Student: What surface does the binder cover on this target, the U3 small nucleolar RNA-associated protein 20-like from Pentapetalae?

Target sequence, possibly a single domain: MYDVVKRVAELMITSQVESIRKKCSQILLQILLDFHLSEKRLQQHLDFFLANLRYEHSSGREAVLEMLHAIIMKFPASILDEQSQTIFVHLVVCLANDHDNKVCSMTGASIKLLIGRVSSRSLKSILEYSVSWYVGEKQHLWSAAAQGKLWTLFYR

Starting binder, an 86-residue minibinder: MSDRDEEEEREFIALLIALLGFMLYHFSNDPGIDRRTYRRFLRRLERAYRKYIRDPEKREEAIDELYDAIMEFLELARRVRRRRRR

Folding the sequences together gives this model.
């Protein structure tokens, strides 16, 4: 069963047929929400999605962002807090490096949703980490942070 | 539809058949699932497979039927698990 679920996740990203990608996404989301997956298997799926924020075609990156958005919206807050820094880092790197306008817009929306769902402790950690990127003078992250749209999410 | 799109569709329907079959096998002796309901899902799987094999014009229909059956079965499984927590 896990090998089949893994292939469903792969097709969600790689299929050139939109209806196949969407059906894979809905099946996978339902399994992730409703089945008792071990923490290890849940982490494996999350790692897979985050790695594929770099998928070569924007349709696959959009599919990953749709899945991540649903995860952030629907997963229990305790699980989300546990993973919040990892998710945040991958989304910010995606926002800084991706050239596709729709992918960047979806990434920004996911970051905003994440910030709104995490605990005050997690939010403080995320904010402190973001400030360290400004102070650390990381060129590509500084450019993303200087765009203004990311930082307005923190002050609203 | 390209040859690559047809091959991908074939792989996808095989994946859906395998997924529903695995779920049905996993729950085959589950006392929380009514035997008539279980057999109805088996018949839906079998019907969709036959459509896929026998009729190229009905391949999209077979995919939709398998998808619907999978989503319905996942919902049934979720309700069975929630009742056991009570």
């Amino acid at each position: 069963m896990y090998d089949v679920v893994k292939r469903v996740a792969e097709l969600m990203i790689t299929s050139q047929v939109e209806s196949i990608r969407k059906k894979c996404s809905q099946i996978l989301l339902q399994i992730l929400l409703d089945f008792h997956l071990s923490e290890k298997r849940l982490q494996q799926h999350l790692d897979f999605f985050l790695a594929n924020l770099r998928y070569e075609h924007s349709s696959g990156r959009e599919a990953v962002l749709e899945m991540l958005h649903a995860i952030i919206m629907k997963f229990p807050a305790s699980i989300l807090d546990e993973q919040s820094q990892t998710i945040f880092v991958h989304l910010v790197v995606c926002l800084a490096n991706d050239h596709d306008n729709k992918v960047c817009s979806m990434t920004g929306a996911s970051i905003k949703l994440l910030i709104g769902r995490v605990s005050s402790r997690s939010l403080k950690s995320i904010l402190e980490y973001s400030v360290s990127w400004y102070v650390g003078e990381k060129q590509h992250l500084w450019s993303a942070a200087a765009q203004g749209k990311l930082w307005t999410l923190f002050y609203r | 539809m390209s040859d690559r799109d047809e091959e991908e569709e074939r792989e996808f329907i095989a994946l859906l058949i395998a997924l529903l079959g695995f779920m049905l096998y996993h729950f085959s002796n589950d006392p929380g699932i009514d035997r008539r309901t279980y057999r109805r899902f088996l018949r839906r799987l079998e019907r969709a497979y036959r459509k896929y094999i026998r009729d190229p014009e009905k391949r999209e229909e077979a995919i939709d039927e398998l998808y619907d059956a999978i989503m319905e079965f996942l919902e049934l499984a979720r309700r069975v698990r929630r009742r056991r927590r009570r």

Tutor: It covers a largely helical patch at the target's N-terminal end, where hydrophobic Val4, Val8, Ile20, Ile27 and Ile31 lie among charged Arg7, Lys23 and Asp34. The binder meets it with its first and third helices. All structures and outcomes here are model predictions, not experimental results.

Student: The first variant has M71I and R81W, both in the binder's third helix. What happens?

Tutor: Predicted binding is essentially unchanged, so the starting design stays. Met71 reaches the target's Gln26, Ile27 and Gln30, while the shorter isoleucine keeps only Ile27. Trp81 rests against the target's His36, giving up arginine's contact with Phe35 and its hydrogen bond to the Asp34 backbone. Those losses may be minor, or offset by the new contact.

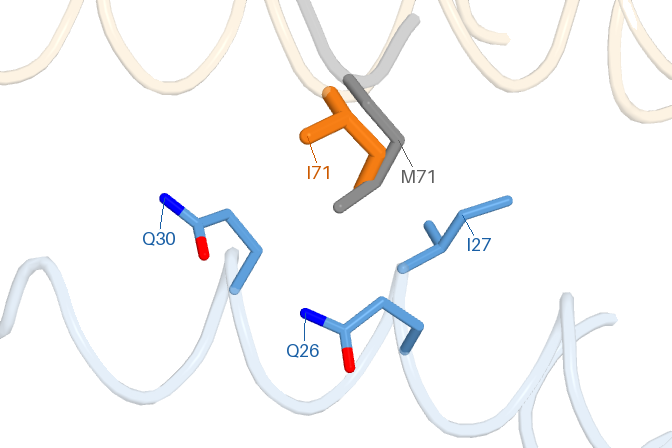
M71I beside the target's Gln26, Ile27 and Gln30, with the old side chain gray, the new one orange and target residues blue. Dashes in these pictures mark polar contacts in a single prediction; the discussion ignores those that don't recur across predictions.

Student: What about L19E in the first helix, with I63L in the third?

Tutor: Predicted binding is much weaker, and the model cannot place the binder reliably. Leu19 lies against the target's Val4, and Ile63 against Lys23. Putting a charge against valine seems costlier than exchanging similar hydrophobic side chains, though the pair doesn't separate the effects.

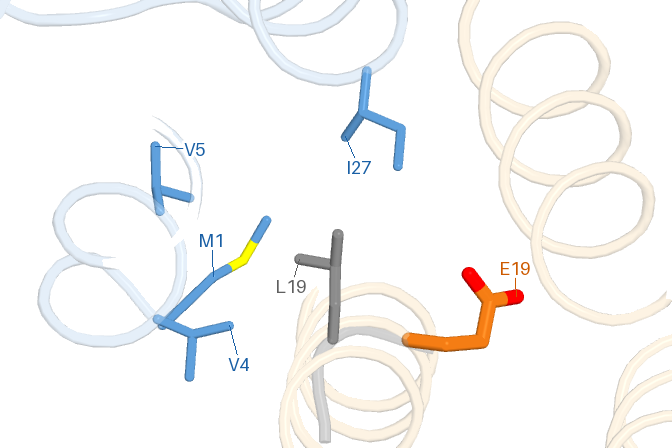
L19E laid onto the earlier pose, with the target's Met1, Val4, Val5 and Ile27.

Student: And L15R with F22I, both in the first helix?

Tutor: This variant is far less likely to bind, by the model, which finds no dependable arrangement. Leu15 nestles among the target's Val4, Arg7 and Val8, and Phe22 covers Met1 and Val4. Arginine would bring positive charge near both the valines and Arg7, a plausible problem, while isoleucine has less reach than phenylalanine.

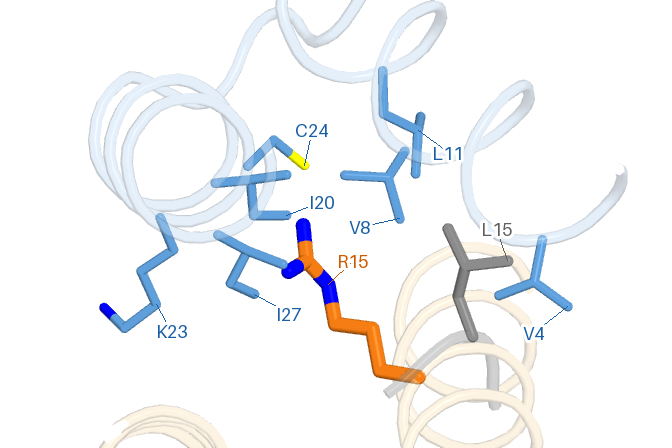
L15R laid onto the earlier pose, with target residues including Val4, Val8 and Leu11.

Student: How do D5E in the first helix and D64E in the third fare?

Tutor: Predicted binding is improved, making this the best design so far. Each swap keeps the charge and adds a methylene. Asp5 only grazes the target's Gln16 and Val17, whereas Glu5 settles against Val17. Glu64 preserves the salt bridge to the target's Lys23, and the binder's Ala77 gains contact with Phe35. Extra reach may help at either position. Both swaps carry forward.

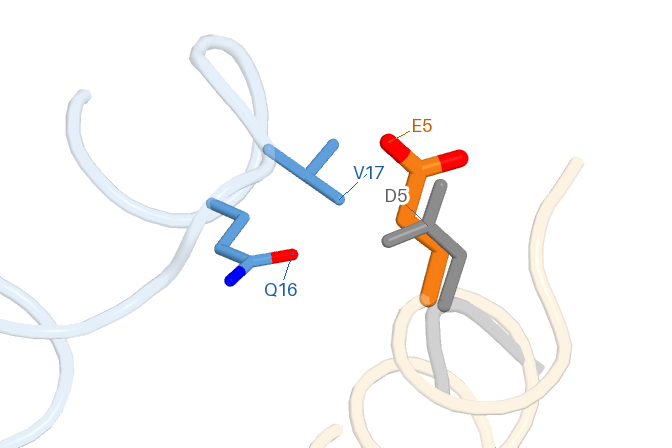
D5E beside the target's Gln16 and Val17.

Student: What do F22L and, in the third helix, Y67D do to that design?

Tutor: They are predicted to be strongly deleterious, and no trustworthy complex emerges. Tyr67 spreads its ring across the target's Lys23, Gln26 and Ile27, a surface that a short, charged aspartate probably cannot cover. Leucine may also replace Phe22 imperfectly at Met1 and Val4.

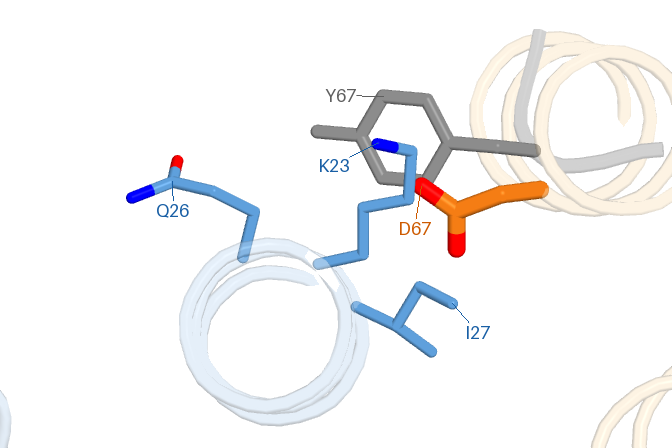
Y67D laid onto the earlier pose, with the target's Lys23, Gln26 and Ile27.

Student: What comes of E11V and A18L in the first helix?

Tutor: Predicted binding is sharply reduced. Leu18 meets the target's Val4 more fully than alanine does, and the binder's Phe12 picks up Leu11. However, Glu11's salt bridge to the target's Arg7 disappears, and valine hardly reaches that residue. The added hydrophobic contact may not make up for leaving Arg7 without its partner.

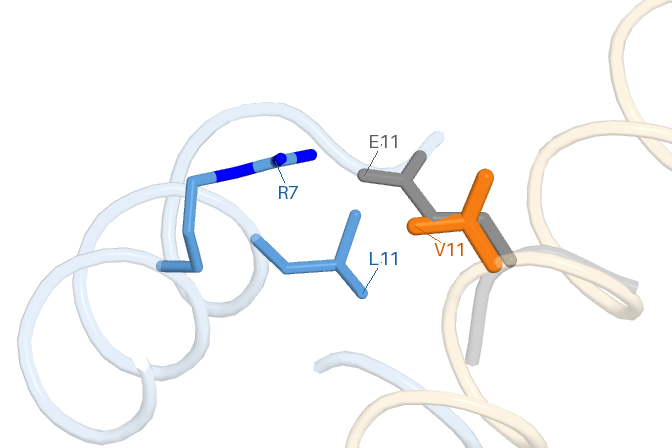
E11V beside the target's Arg7 and Leu11.

Student: Suppose the swaps are A18E and, in the third helix, I63A?

Tutor: Predicted binding is stronger, and this becomes the best design so far, with both swaps kept. Glu18 lies against the target's Val4 and forms a salt bridge to Arg7, while the binder's Glu11 loses its own. Phe12 gains the target's Leu11, and Ala63 gives up isoleucine's contact with Lys23. Glutamate seems well suited to position 18, offering carbons to the valine and charge to the arginine, but Ala63 may contribute too.

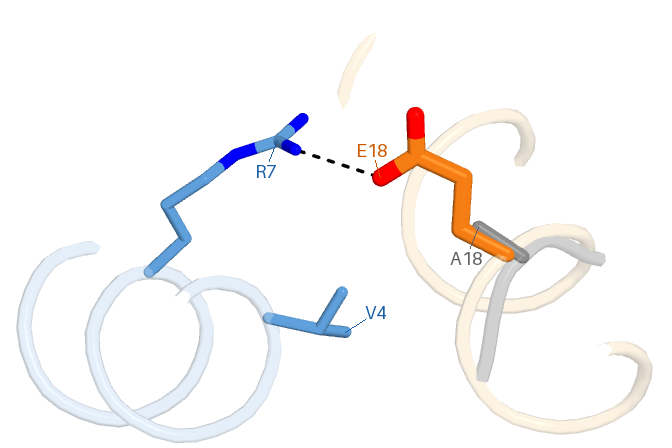
A18E beside the target's Val4 and Arg7.

Student: What about L16M in the first helix, together with Y67H?

Tutor: The model makes this variant much less likely to bind, and the binder sits differently. Leu16 only brushes the target's Ile27, but Met16 touches Leu127 instead. His67 keeps none of tyrosine's hold on Lys23, Gln26 and Ile27. The binder's Leu15 also leaves Val4 and Val8, and Glu18 loses its bridge to Arg7. The smaller, more polar ring may anchor poorly, although methionine could also drive the move.

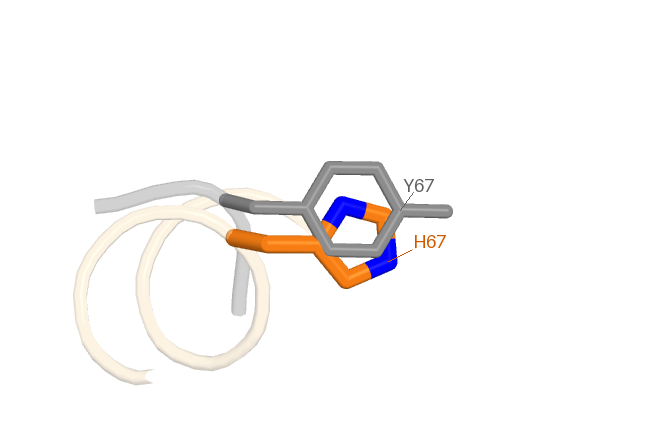
Y67H, with the old binder laid onto the new pose and no target residue close enough to draw.

Student: And the charge reversals E64K and R78E in the third helix?

Tutor: Predicted binding is reduced. Glu64 pairs with the target's Lys23, whereas Lys64 finds no lasting partner. Glu78 still touches the target's Asp34, as arginine does, but now sets acid beside acid. Like charges face each other at both sites, which probably explains the decline.

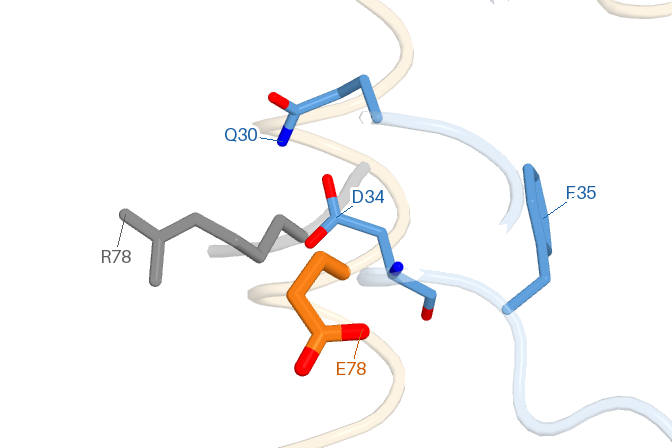
R78E beside the target's Gln30, Asp34 and Phe35.

Student: What if Y67H comes with E5D?

Tutor: Predicted binding is far weaker, with no credible placement of the binder. Asp5 shortens the side chain that reaches the target's Val17, and histidine again replaces the ring covering Lys23, Gln26 and Ile27. Since Asp5 is tolerated in the starting design and both His67 variants fare badly, losing tyrosine is the likelier cause.

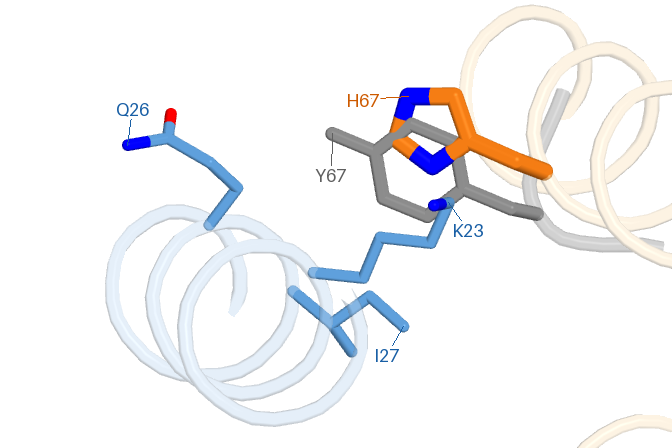
Y67H laid onto the earlier pose, with the target's Lys23, Gln26 and Ile27.

Student: How does E18L with M71H turn out?

Tutor: The pair is predicted to be highly deleterious. Leu18 keeps the target's Val4 but cannot form a salt bridge to Arg7. His71 trades methionine's contacts with Gln26 and Ile27 for hydrogen bonds and packing at Gln30, and the binder's Leu19 gains Ile31. Those gains apparently don't repay the lost charge pairing, the lost cover on Ile27, or both.

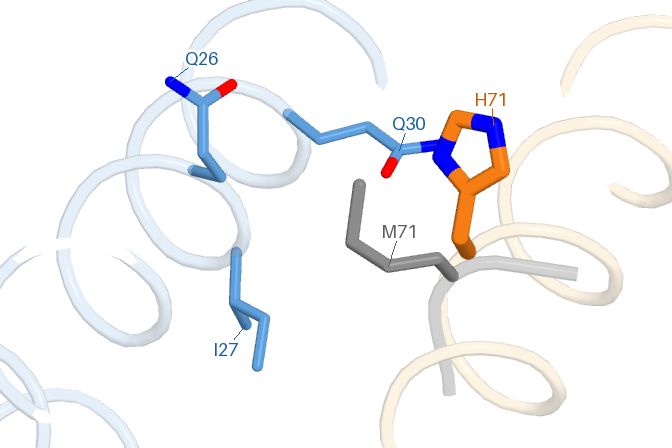
M71H beside the target's Gln26, Ile27 and Gln30.

Student: And M71G with R81F?

Tutor: Predicted binding is greatly reduced, and the model settles on no convincing complex. Glycine removes the side chain lying on the target's Gln26 and Ile27, and tends to loosen helices. Phenylalanine cannot make Arg81's hydrogen bond to the Asp34 backbone. The Trp81 variant loses that bond without an evident penalty, so I suspect glycine more.

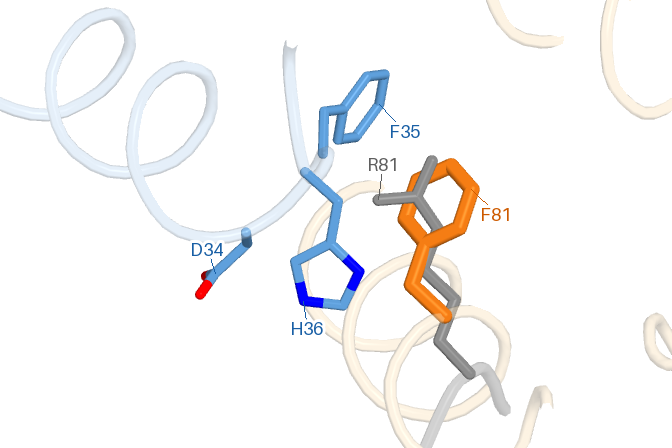
R81F beside the target's Asp34, Phe35 and His36.

Student: What happens with the neighbouring swaps L15W and L16F?

Tutor: By the model, the variant is far less likely to bind, and its position on the target is unresolved. Leu15 fits against the target's Val4, Arg7 and Val8, while Leu16 only skims Ile27. Both replacements are hydrophobic but bulkier, so they may crowd the interface or disturb the binder's own packing.

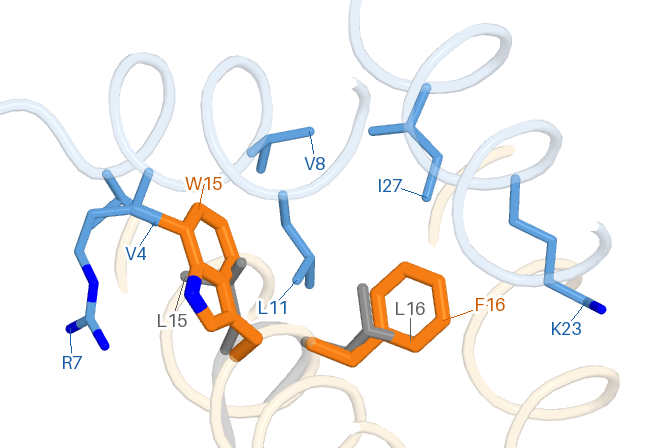
L15W and L16F, with target residues including Val4, Arg7, Val8 and Ile27.

Student: What about E9D and F22Q, also in the first helix?

Tutor: They are predicted to be about neutral, and neither is carried forward. Position 9 scarcely meets the target's Ile20 with either acid. Gln22 replaces phenylalanine's packing against Met1 with a hydrogen bond to its backbone. The binder's Arg4 gains a hydrogen bond to Gln16, while Leu15 loses Val4. Position 22 evidently need not be aromatic, which points toward the partner swaps in the F22I and F22L variants.

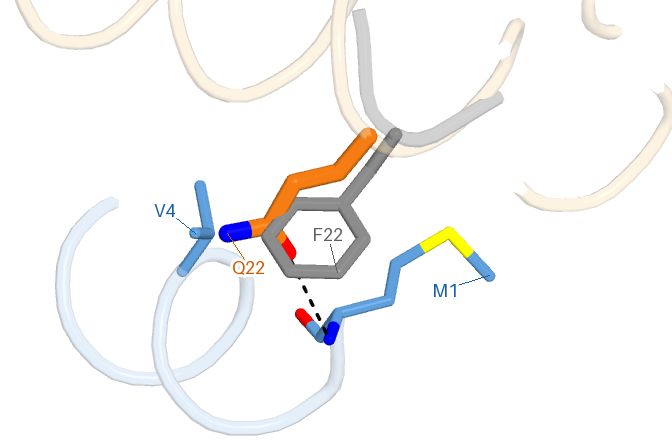
F22Q beside the target's Met1 and Val4.

Student: And R4H near the binder's N-terminus, with A77M in the third helix?

Tutor: Predicted binding is more or less unchanged, so the best design so far stands. His4 leans on the target's Gln16 as arginine does, and Met77, like alanine in this design, has only glancing contact with Phe35. Both positions appear peripheral.

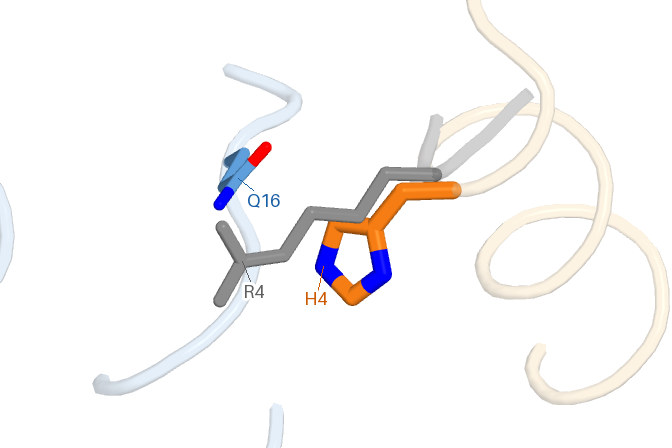
R4H beside the target's Gln16.

Student: What do L15F in the first helix and L74E in the third give?

Tutor: Much weaker predicted binding, without a reliable docked structure. Leu74 sits against the target's Gln30, Ile31 and Phe35, a mostly hydrophobic spot that should suit a charge poorly. Phenylalanine may also be too broad for Leu15's place by Val4, Arg7 and Val8. Either could be responsible.

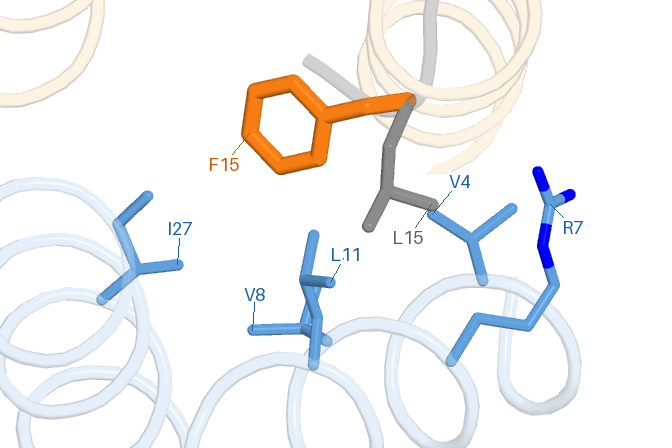
L15F laid onto the earlier pose, with target residues including Val4, Arg7 and Val8.

Student: Which design is best overall?

Tutor: The one carrying D5E, A18E, I63A and D64E. Its predicted binding is much stronger than the starting design's, and the model is confident in its interface.

Final binder: MSDREEEEEREFIALLIELLGFMLYHFSNDPGIDRRTYRRFLRRLERAYRKYIRDPEKREEAAEELYDAIMEFLELARRVRRRRRR

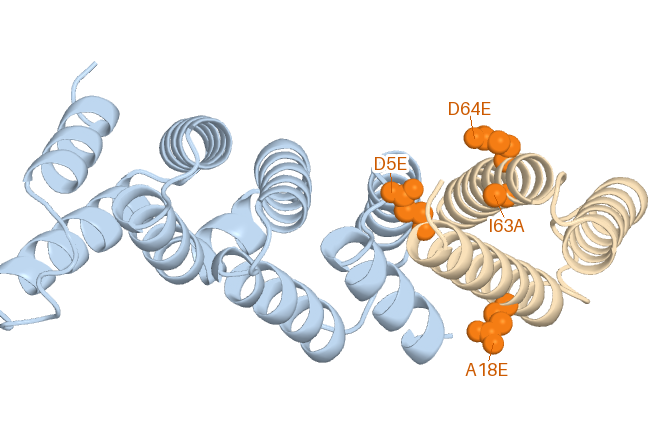
The final complex, with the target pale blue, the binder pale orange and side chains that differ from the start as orange spheres.

Student: So what does this target want from a binder?

Tutor: The predictions favor a hydrophobic centre with matched charges around it, though paired swaps make each position's role an inference. In the binder's first helix, they favor Leu15 against the target's Val4 and Val8, and Leu19 against Val4. In the third, they favor Tyr67's broad ring and a hydrophobic residue at 71 over Ile27, with Leu74 against Ile31 and Phe35. Phe12, Ile70 and the hydrogen-bonding Glu8 also sit in the interface, but no variant tests them.

Around that centre, the favored design has Glu5 reaching the target's Val17, Glu18 pairing with Arg7, Glu64 pairing with Lys23, and Arg78 beside Asp34. Binder positions 4, 9, 22, 63, 77 and 81 appear more forgiving. The predictions argue against charges at binder positions 15, 19 and 74, bulky rings at 15, and smaller polar residues at 67. They also disfavor glycine or histidine at 71, leaving the target's Arg7 without an acidic partner, and setting like charges opposite Lys23 or Asp34.